The target was a phage tail assembly protein from Gammaproteobacteria, with the sequence: MSSIEVELQHPISIDGAQVKILRLRRPKVRDMLGVEQGARSDAEKEIQLFANLCEVTPEQLLDLDMADYAKLQKAYQDFLS

The starting design was a 72-residue minibinder: NQFLELARLGAGFIIKQILKTIANNNPSADIRRRAQRALRRFEDYLEHREERSEEELEEILDEIQEIHDEAQ

Co-folded model of the target and the binder:
């Protein structure tokens, strides 16, 4: 399975459209290495990684409800299992 | 040792994410506990690396490699 849909309990607005589902792509080594650059904290790296995998900006993910962010974390961890 | 190569690339975040996944998801309680301890040991090393030796890092990464091999 190359991606998983994550349904948002609290939709967010992206470019003027209401988004109820984020599609999280299965991470590859290049995705992980791509966020290692710079003086970012682990939390900032994770947000950047999820933004890349969902093809949105980190700023757009900052609007997520924490419960929905936790759903992304769970889906991500399931891919790594 | 693939973790030694990742560390040479400055990929500490990747190493931590792999350990967290093992610690949260491996069916063996022994492996989960060892991954959690290795994660703490690695984090502590990174936080104090000015005071620590490369030899200690190699020992930590060897342990991580063993845990990863057993988790497969």
């Amino acid at each position: 399975m190359s991606s998983i849909e994550v349904e948002l309990q609290h939709p967010i607005s992206i470019d003027g459209a209401q988004v109820k589902i984020l599609r999280l792509r299965r991470p590859k080594v290049r995705d992980m290495l791509g966020v290692e650059q710079g003086a970012r904290s682990d939390a900032e790296k994770e947000i950047q990684l999820f933004a890349n995998l969902c093809e949105v900006t980190p700023e757009q993910l900052l609007d997520l409800d924490m419960a929905d962010y936790a759903k992304l974390q769970k889906a991500y961890q399931d891919f790594l299992s | 040792n693939q973790f030694l190569e990742l560390a040479r690339l400055g990929a500490g975040f990747i190493i931590k994410q792999i350990l967290k996944t093992i610690a949260n998801n491996n069916p063996s309680a022994d492996i989960r506990r060892r991954a959690q301890r290795a994660l703490r040991r690695f984090e502590d090393y990174l936080e104090h690396r000015e005071e620590r030796s490369e030899e200690e890092l190699e020992e930590i990464l060897d342990e991580i490699q063993e845990i990863h091999d057993e988790a497969q």

All structures and changes in binding described here were predicted computationally rather than measured.

The first mutant combined G10F, in a binder loop, with N24G, in helix 2. Neither original residue had assignable contacts, because the starting design could not be placed reliably on the target. The pair was predicted to impair binding and was dropped. Placement stayed uncertain, and neither swap could be blamed alone.

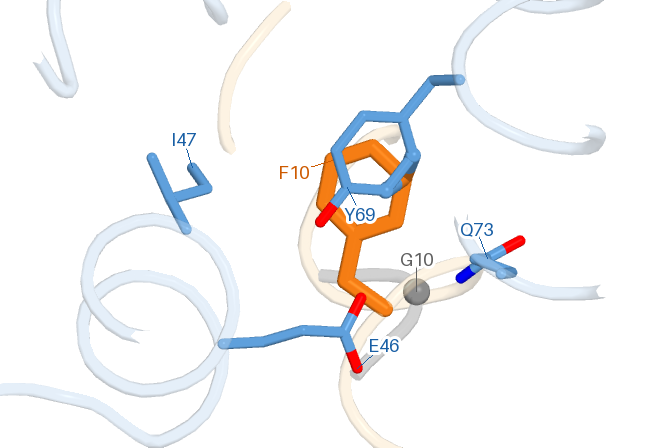
G10F near target E46, I47, Y69 and Q73, with the old binder overlaid on the new pose (old side chain gray, new one orange, target residues blue). These views use one predicted model apiece and draw its polar contacts as dashes; the description keeps to bonds found in a majority of the models.

N24Q lengthened the binder's amide side chain at position 24 by one methylene group. Predicted binding was essentially unchanged, so the starting design remained the incumbent. This conservative swap left the binding mode unresolved.

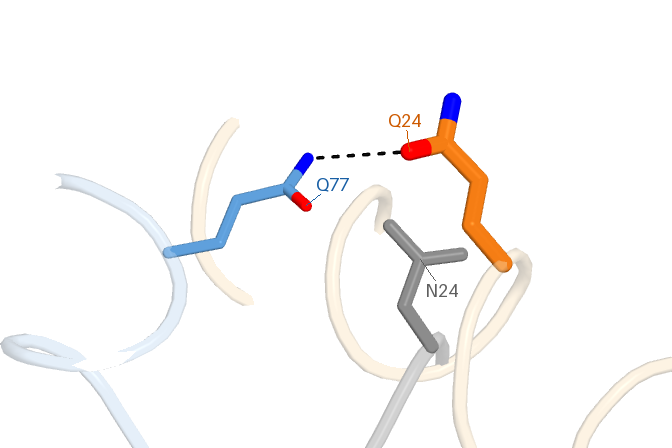
N24Q beside target Q77.

F13R and N24Y, both in helix 2, exchanged an aromatic ring for a positive charge and an amide for a phenol, again with no known contacts to compare. The result was a predicted loss. Without a dependable pose, its cause could not be traced.

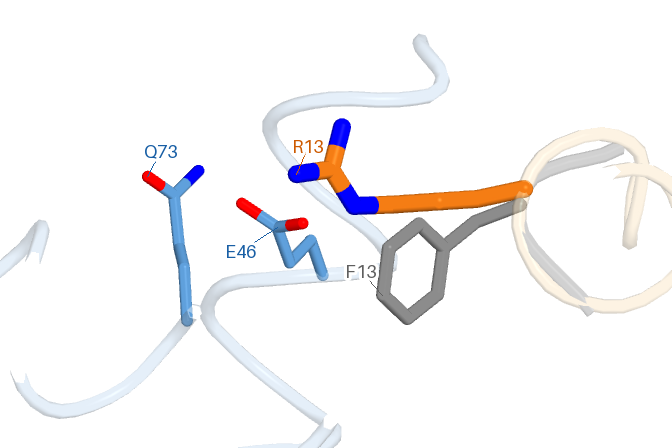
F13R near target E46 and Q73, with the old binder overlaid on the new pose.

G10A added a methyl group to the loop, while Q17D put a short acid into helix 2. This mutant was predicted to bind more weakly than the starting design. Aspartate is generally unfavorable within helices, but the swaps were not separated and no reliable interface emerged to explain the result.

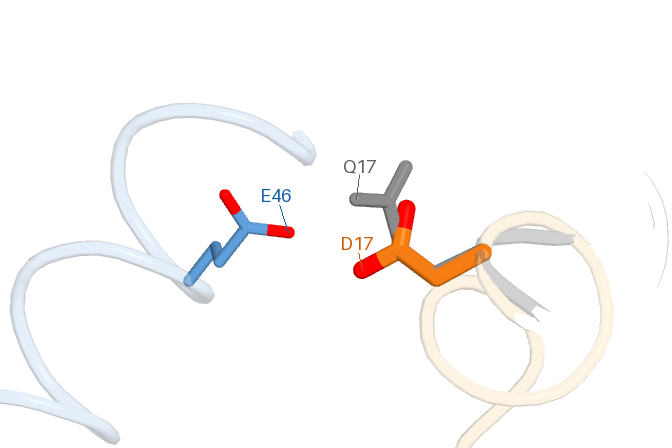
Q17D near target E46, with the old binder overlaid on the new pose.

A11S gave a hydroxyl group to a loop alanine whose partners were undefined. A predicted loss followed, and alanine was kept. The pose remained doubtful, so a preference for a nonpolar side chain here was only a tentative inference.

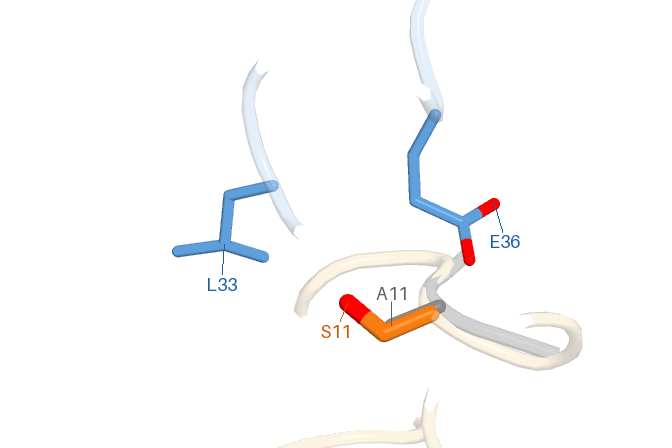
A11S beside target L33 and E36.

N25Q extended another helix 2 amide with no established contacts. The mutant was predicted to bind more tightly and became the incumbent. It adopted a credible pose, in which binder Q25 lay against target Q77 and hydrogen-bonded to target D78 and S81. The extra methylene probably brought the amide within reach of this polar patch.

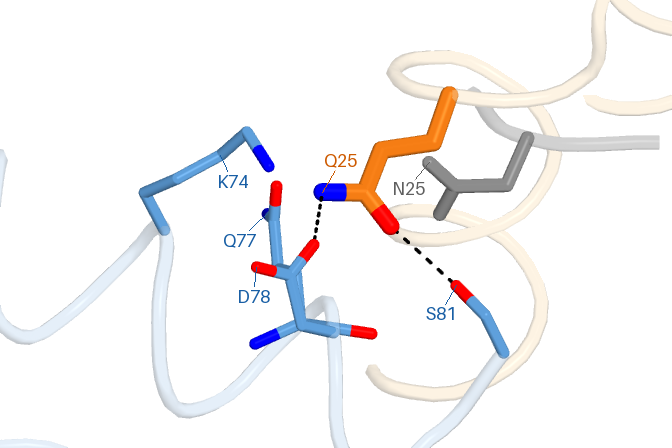
N25Q among target K74, Q77, D78 and S81.

I14M altered a helix 2 residue that rested on target M32 and L33 and formed a backbone hydrogen bond to target E36. The predicted gain was large, and the swap was carried forward. Binder M14 kept the hydrogen bond and the M32 contact, though not the L33 contact. The contacts alone did not explain the gain; flexible, unbranched methionine may have fitted this hydrophobic surface more easily than β-branched isoleucine.

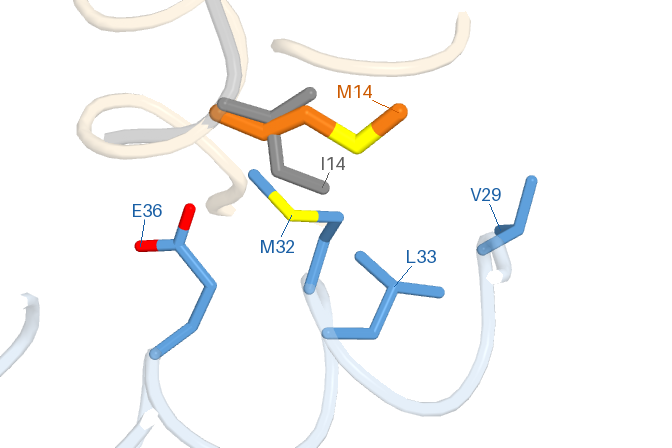
I14M beside target V29, M32, L33 and E36.

Q25P replaced the binder glutamine that engaged target Q77, D78 and S81. It was predicted to impair binding severely. The binder could no longer be placed with confidence, plausibly because proline both removed the side-chain amide and disturbed the backbone hydrogen bonding of helix 2.

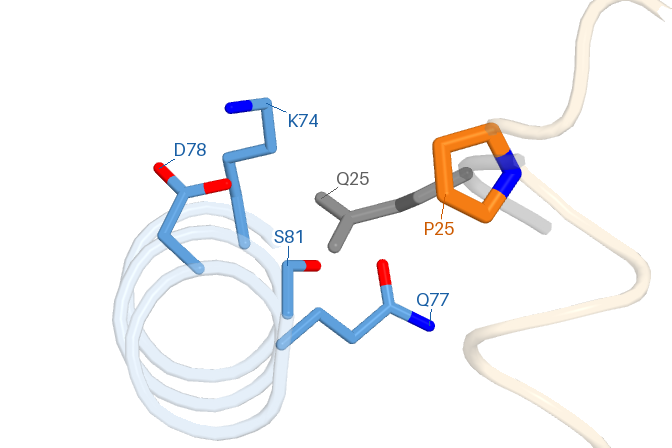
Q25P with target K74, Q77, D78 and S81.

T21F introduced a large ring into helix 2, where threonine had contacted target Q77 and L80. The mutant was predicted to bind far more weakly. Binder F21 lay against target L80 and S81, while binder Q25, one turn along, lost its packing with Q77 and its hydrogen bond to D78. The ring seemed too bulky to let this end of the helix sit close.

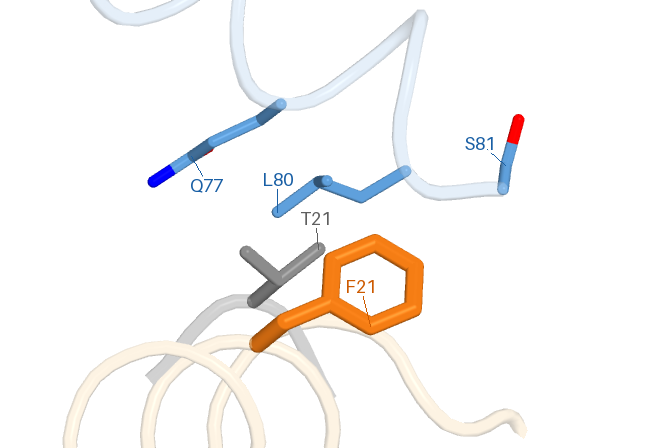
T21F beside target Q77, L80 and S81.

F13W was paired with the reversion M14I. In the incumbent, F13 nestled among target V35, D42, K45 and E46, M14 touched target M32, and both made backbone hydrogen bonds to E36. Together the swaps produced a large predicted loss. W13 additionally reached target M32 and L49, and I14 regained L33, but binder A11 and Q17 lost their packing against target E36 and Y76, respectively. Undoing the favorable methionine might have been enough to cause the loss, leaving the effect of tryptophan uncertain.

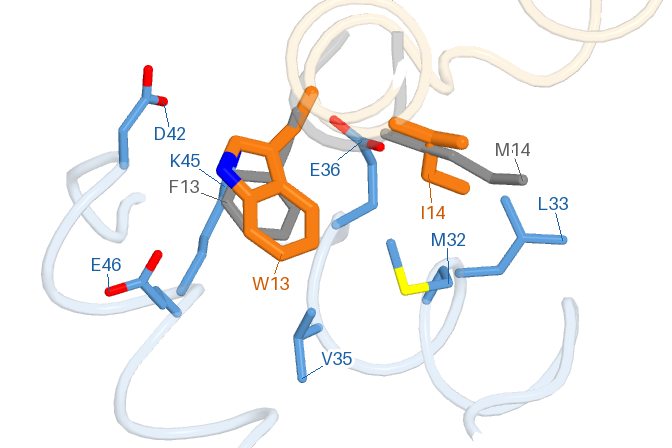
F13W and M14I with target M32, L33, V35, E36, D42, K45 and E46.

A11N changed the loop alanine that sat against target E36. Predicted binding weakened sharply, and the pose became unreliable. As serine had also been unfavorable, this position appeared to have little tolerance for added size or polarity.

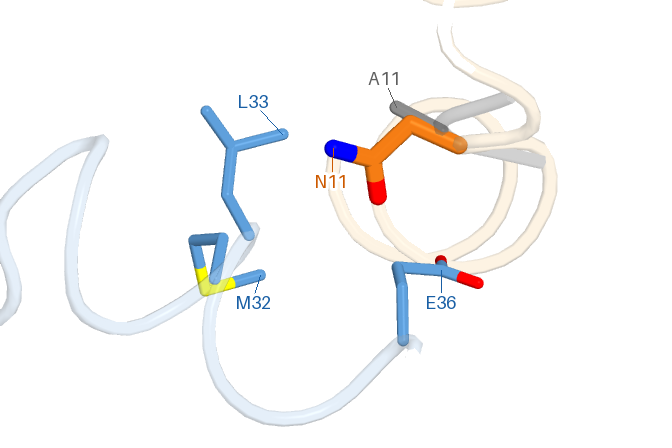
A11N near target M32, L33 and E36.

F13Y added only a hydroxyl to the binder ring lodged among target V35, D42, K45 and E46. The swap was predicted to impair binding greatly. Y13 kept the backbone hydrogen bond but traded target E46 for M32, and farther along the helix, binder Q17 lost its packing with target Y76, as did T21 and Q25 with target Q77. Accommodating the hydroxyl probably displaced the helix enough to loosen distant contacts.

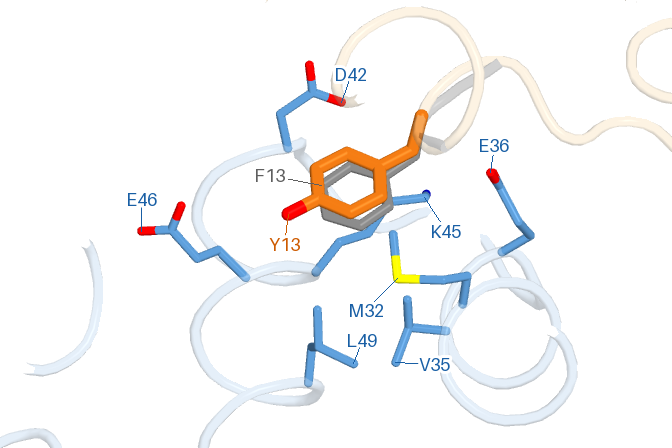
F13Y among target M32, V35, E36, D42, K45, E46 and L49.

Q17I put a branched hydrocarbon in place of a helix 2 glutamine that touched target M32 and Y76 and hydrogen-bonded to the latter. This mutant was predicted to bind more weakly. The pose shifted, leaving I17 against target E46 and Y76 without the hydrogen bond. New contacts appeared, including a hydrogen bond from binder Q2 to the backbone of target L80, but A11 parted from target E36, and F13 lost its bond to E36 and its contact with D42. The glutamine amide had likely helped hold the helix in register.

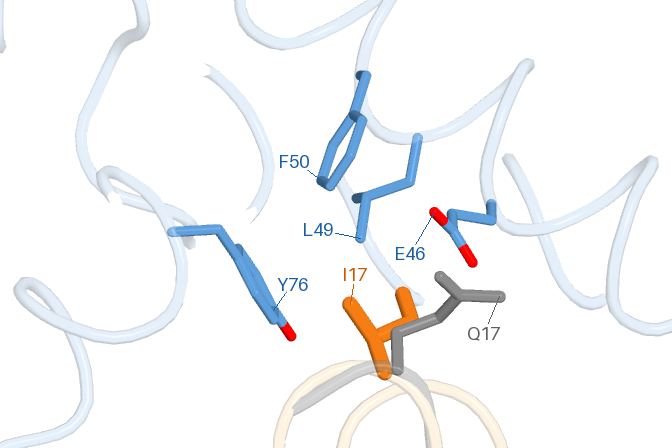
Q17I near target E46, L49, F50 and Y76, with the old binder overlaid on the new pose.

G10K placed a positive charge at a loop position that only grazed target E36. It made no appreciable difference to predicted binding, and glycine was retained. The lysine likewise only brushed E36, suggesting that it lay too near the edge of the interface to form a useful charge pair.

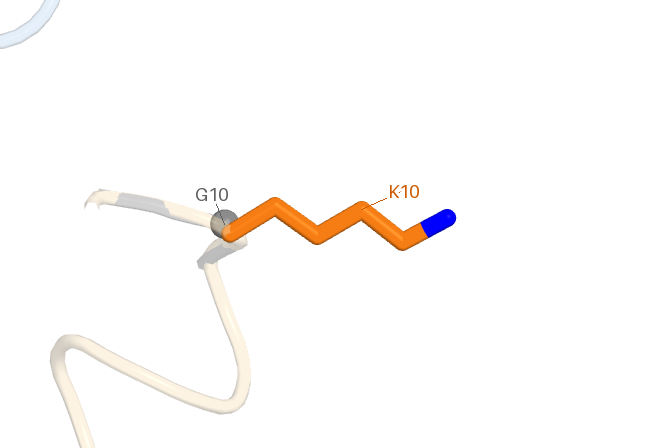
G10K, with no target residue close enough to be drawn.

Q17Y and T21Q enlarged two helix 2 residues, the first engaged with target M32 and Y76 and the second with target Q77 and L80. A large predicted loss resulted, and no trustworthy pose remained. Removal of the Q17 amide and crowding at position 21 were both plausible causes, but could not be distinguished.

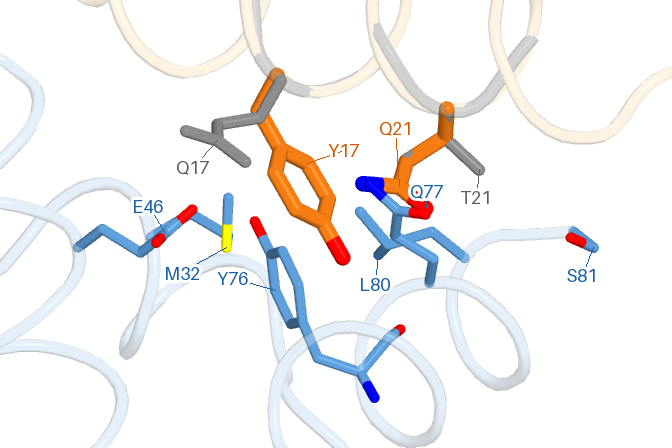
Q17Y and T21Q overlaid on the earlier design's pose, with target M32, E46, Y76, Q77, L80 and S81.

T21A trimmed the threonine that contacted target Q77 and L80, while D62E lengthened a helix 4 acid with no persistent target contact. The pair was predicted to improve binding, and both swaps were kept. A21 preserved the threonine's contacts, E62 still had no steady partner, and binder Q25 gained a hydrogen bond to target Q77 while losing the one to D78. A smaller residue at position 21 may have let the helix settle more snugly, although a contribution from D62E could not be excluded.

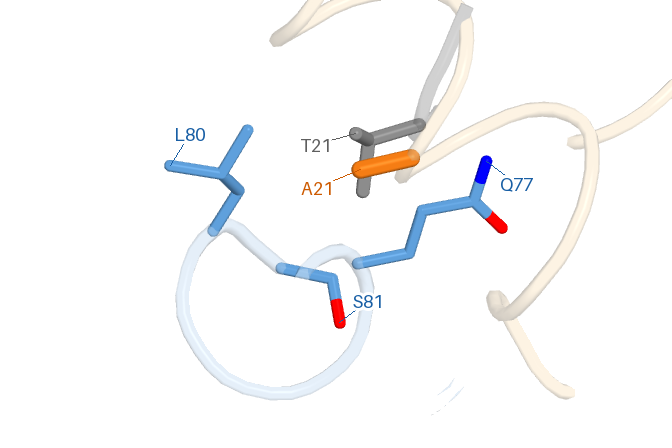
T21A beside target Q77, L80 and S81.

The best design overall thus carried I14M, T21A, N25Q and D62E. It had a confidently modelled interface and was predicted to bind far more tightly than the starting design. Its sequence was: NQFLELARLGAGFMIKQILKAIANQNPSADIRRRAQRALRRFEDYLEHREERSEEELEEILEEIQEIHDEAQ

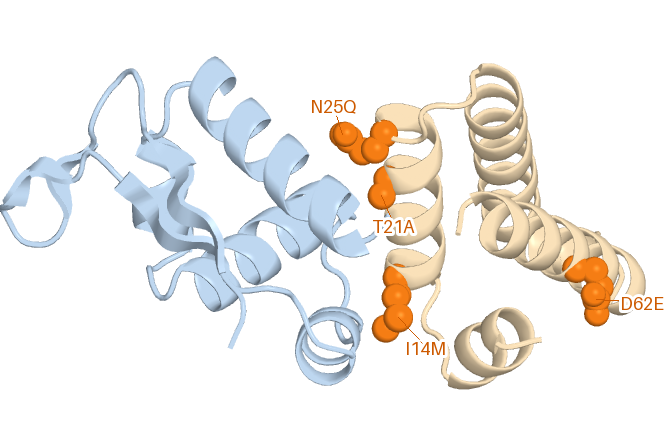
The final complex, with the target pale blue, the binder pale orange and the side chains that differ from the start as orange spheres.

Taken together, the predictions favored a binder that engaged this target through helix 2 and the loop before it. At one end, they favored a small, nonpolar A11 against target E36, a phenylalanine at position 13 among target V35, E36, D42, K45 and E46, and a flexible, hydrophobic M14, which in the final design touched target M32 and L33. Both F13 and M14 made backbone hydrogen bonds to E36. In the middle, binder K16, which was never varied, formed a salt bridge with target D42, and Q17 hydrogen-bonded to target E46 and Y76. At the other end, a compact A21 lay against target Q77 and L80, binder N24 hydrogen-bonded to Q77, and the longer amide of Q25 reached target K74 and Q77.

The predictions disfavored larger polar residues at binder position 11, tyrosine at 13, isoleucine at 14 or 17, a bulky ring at 21 and proline at 25, while a positive charge at 10 offered no evident benefit. They favored close-fitting nonpolar side chains and amides long enough to reach their partners, and several swaps that made new contacts locally were accompanied by losses elsewhere along the helix.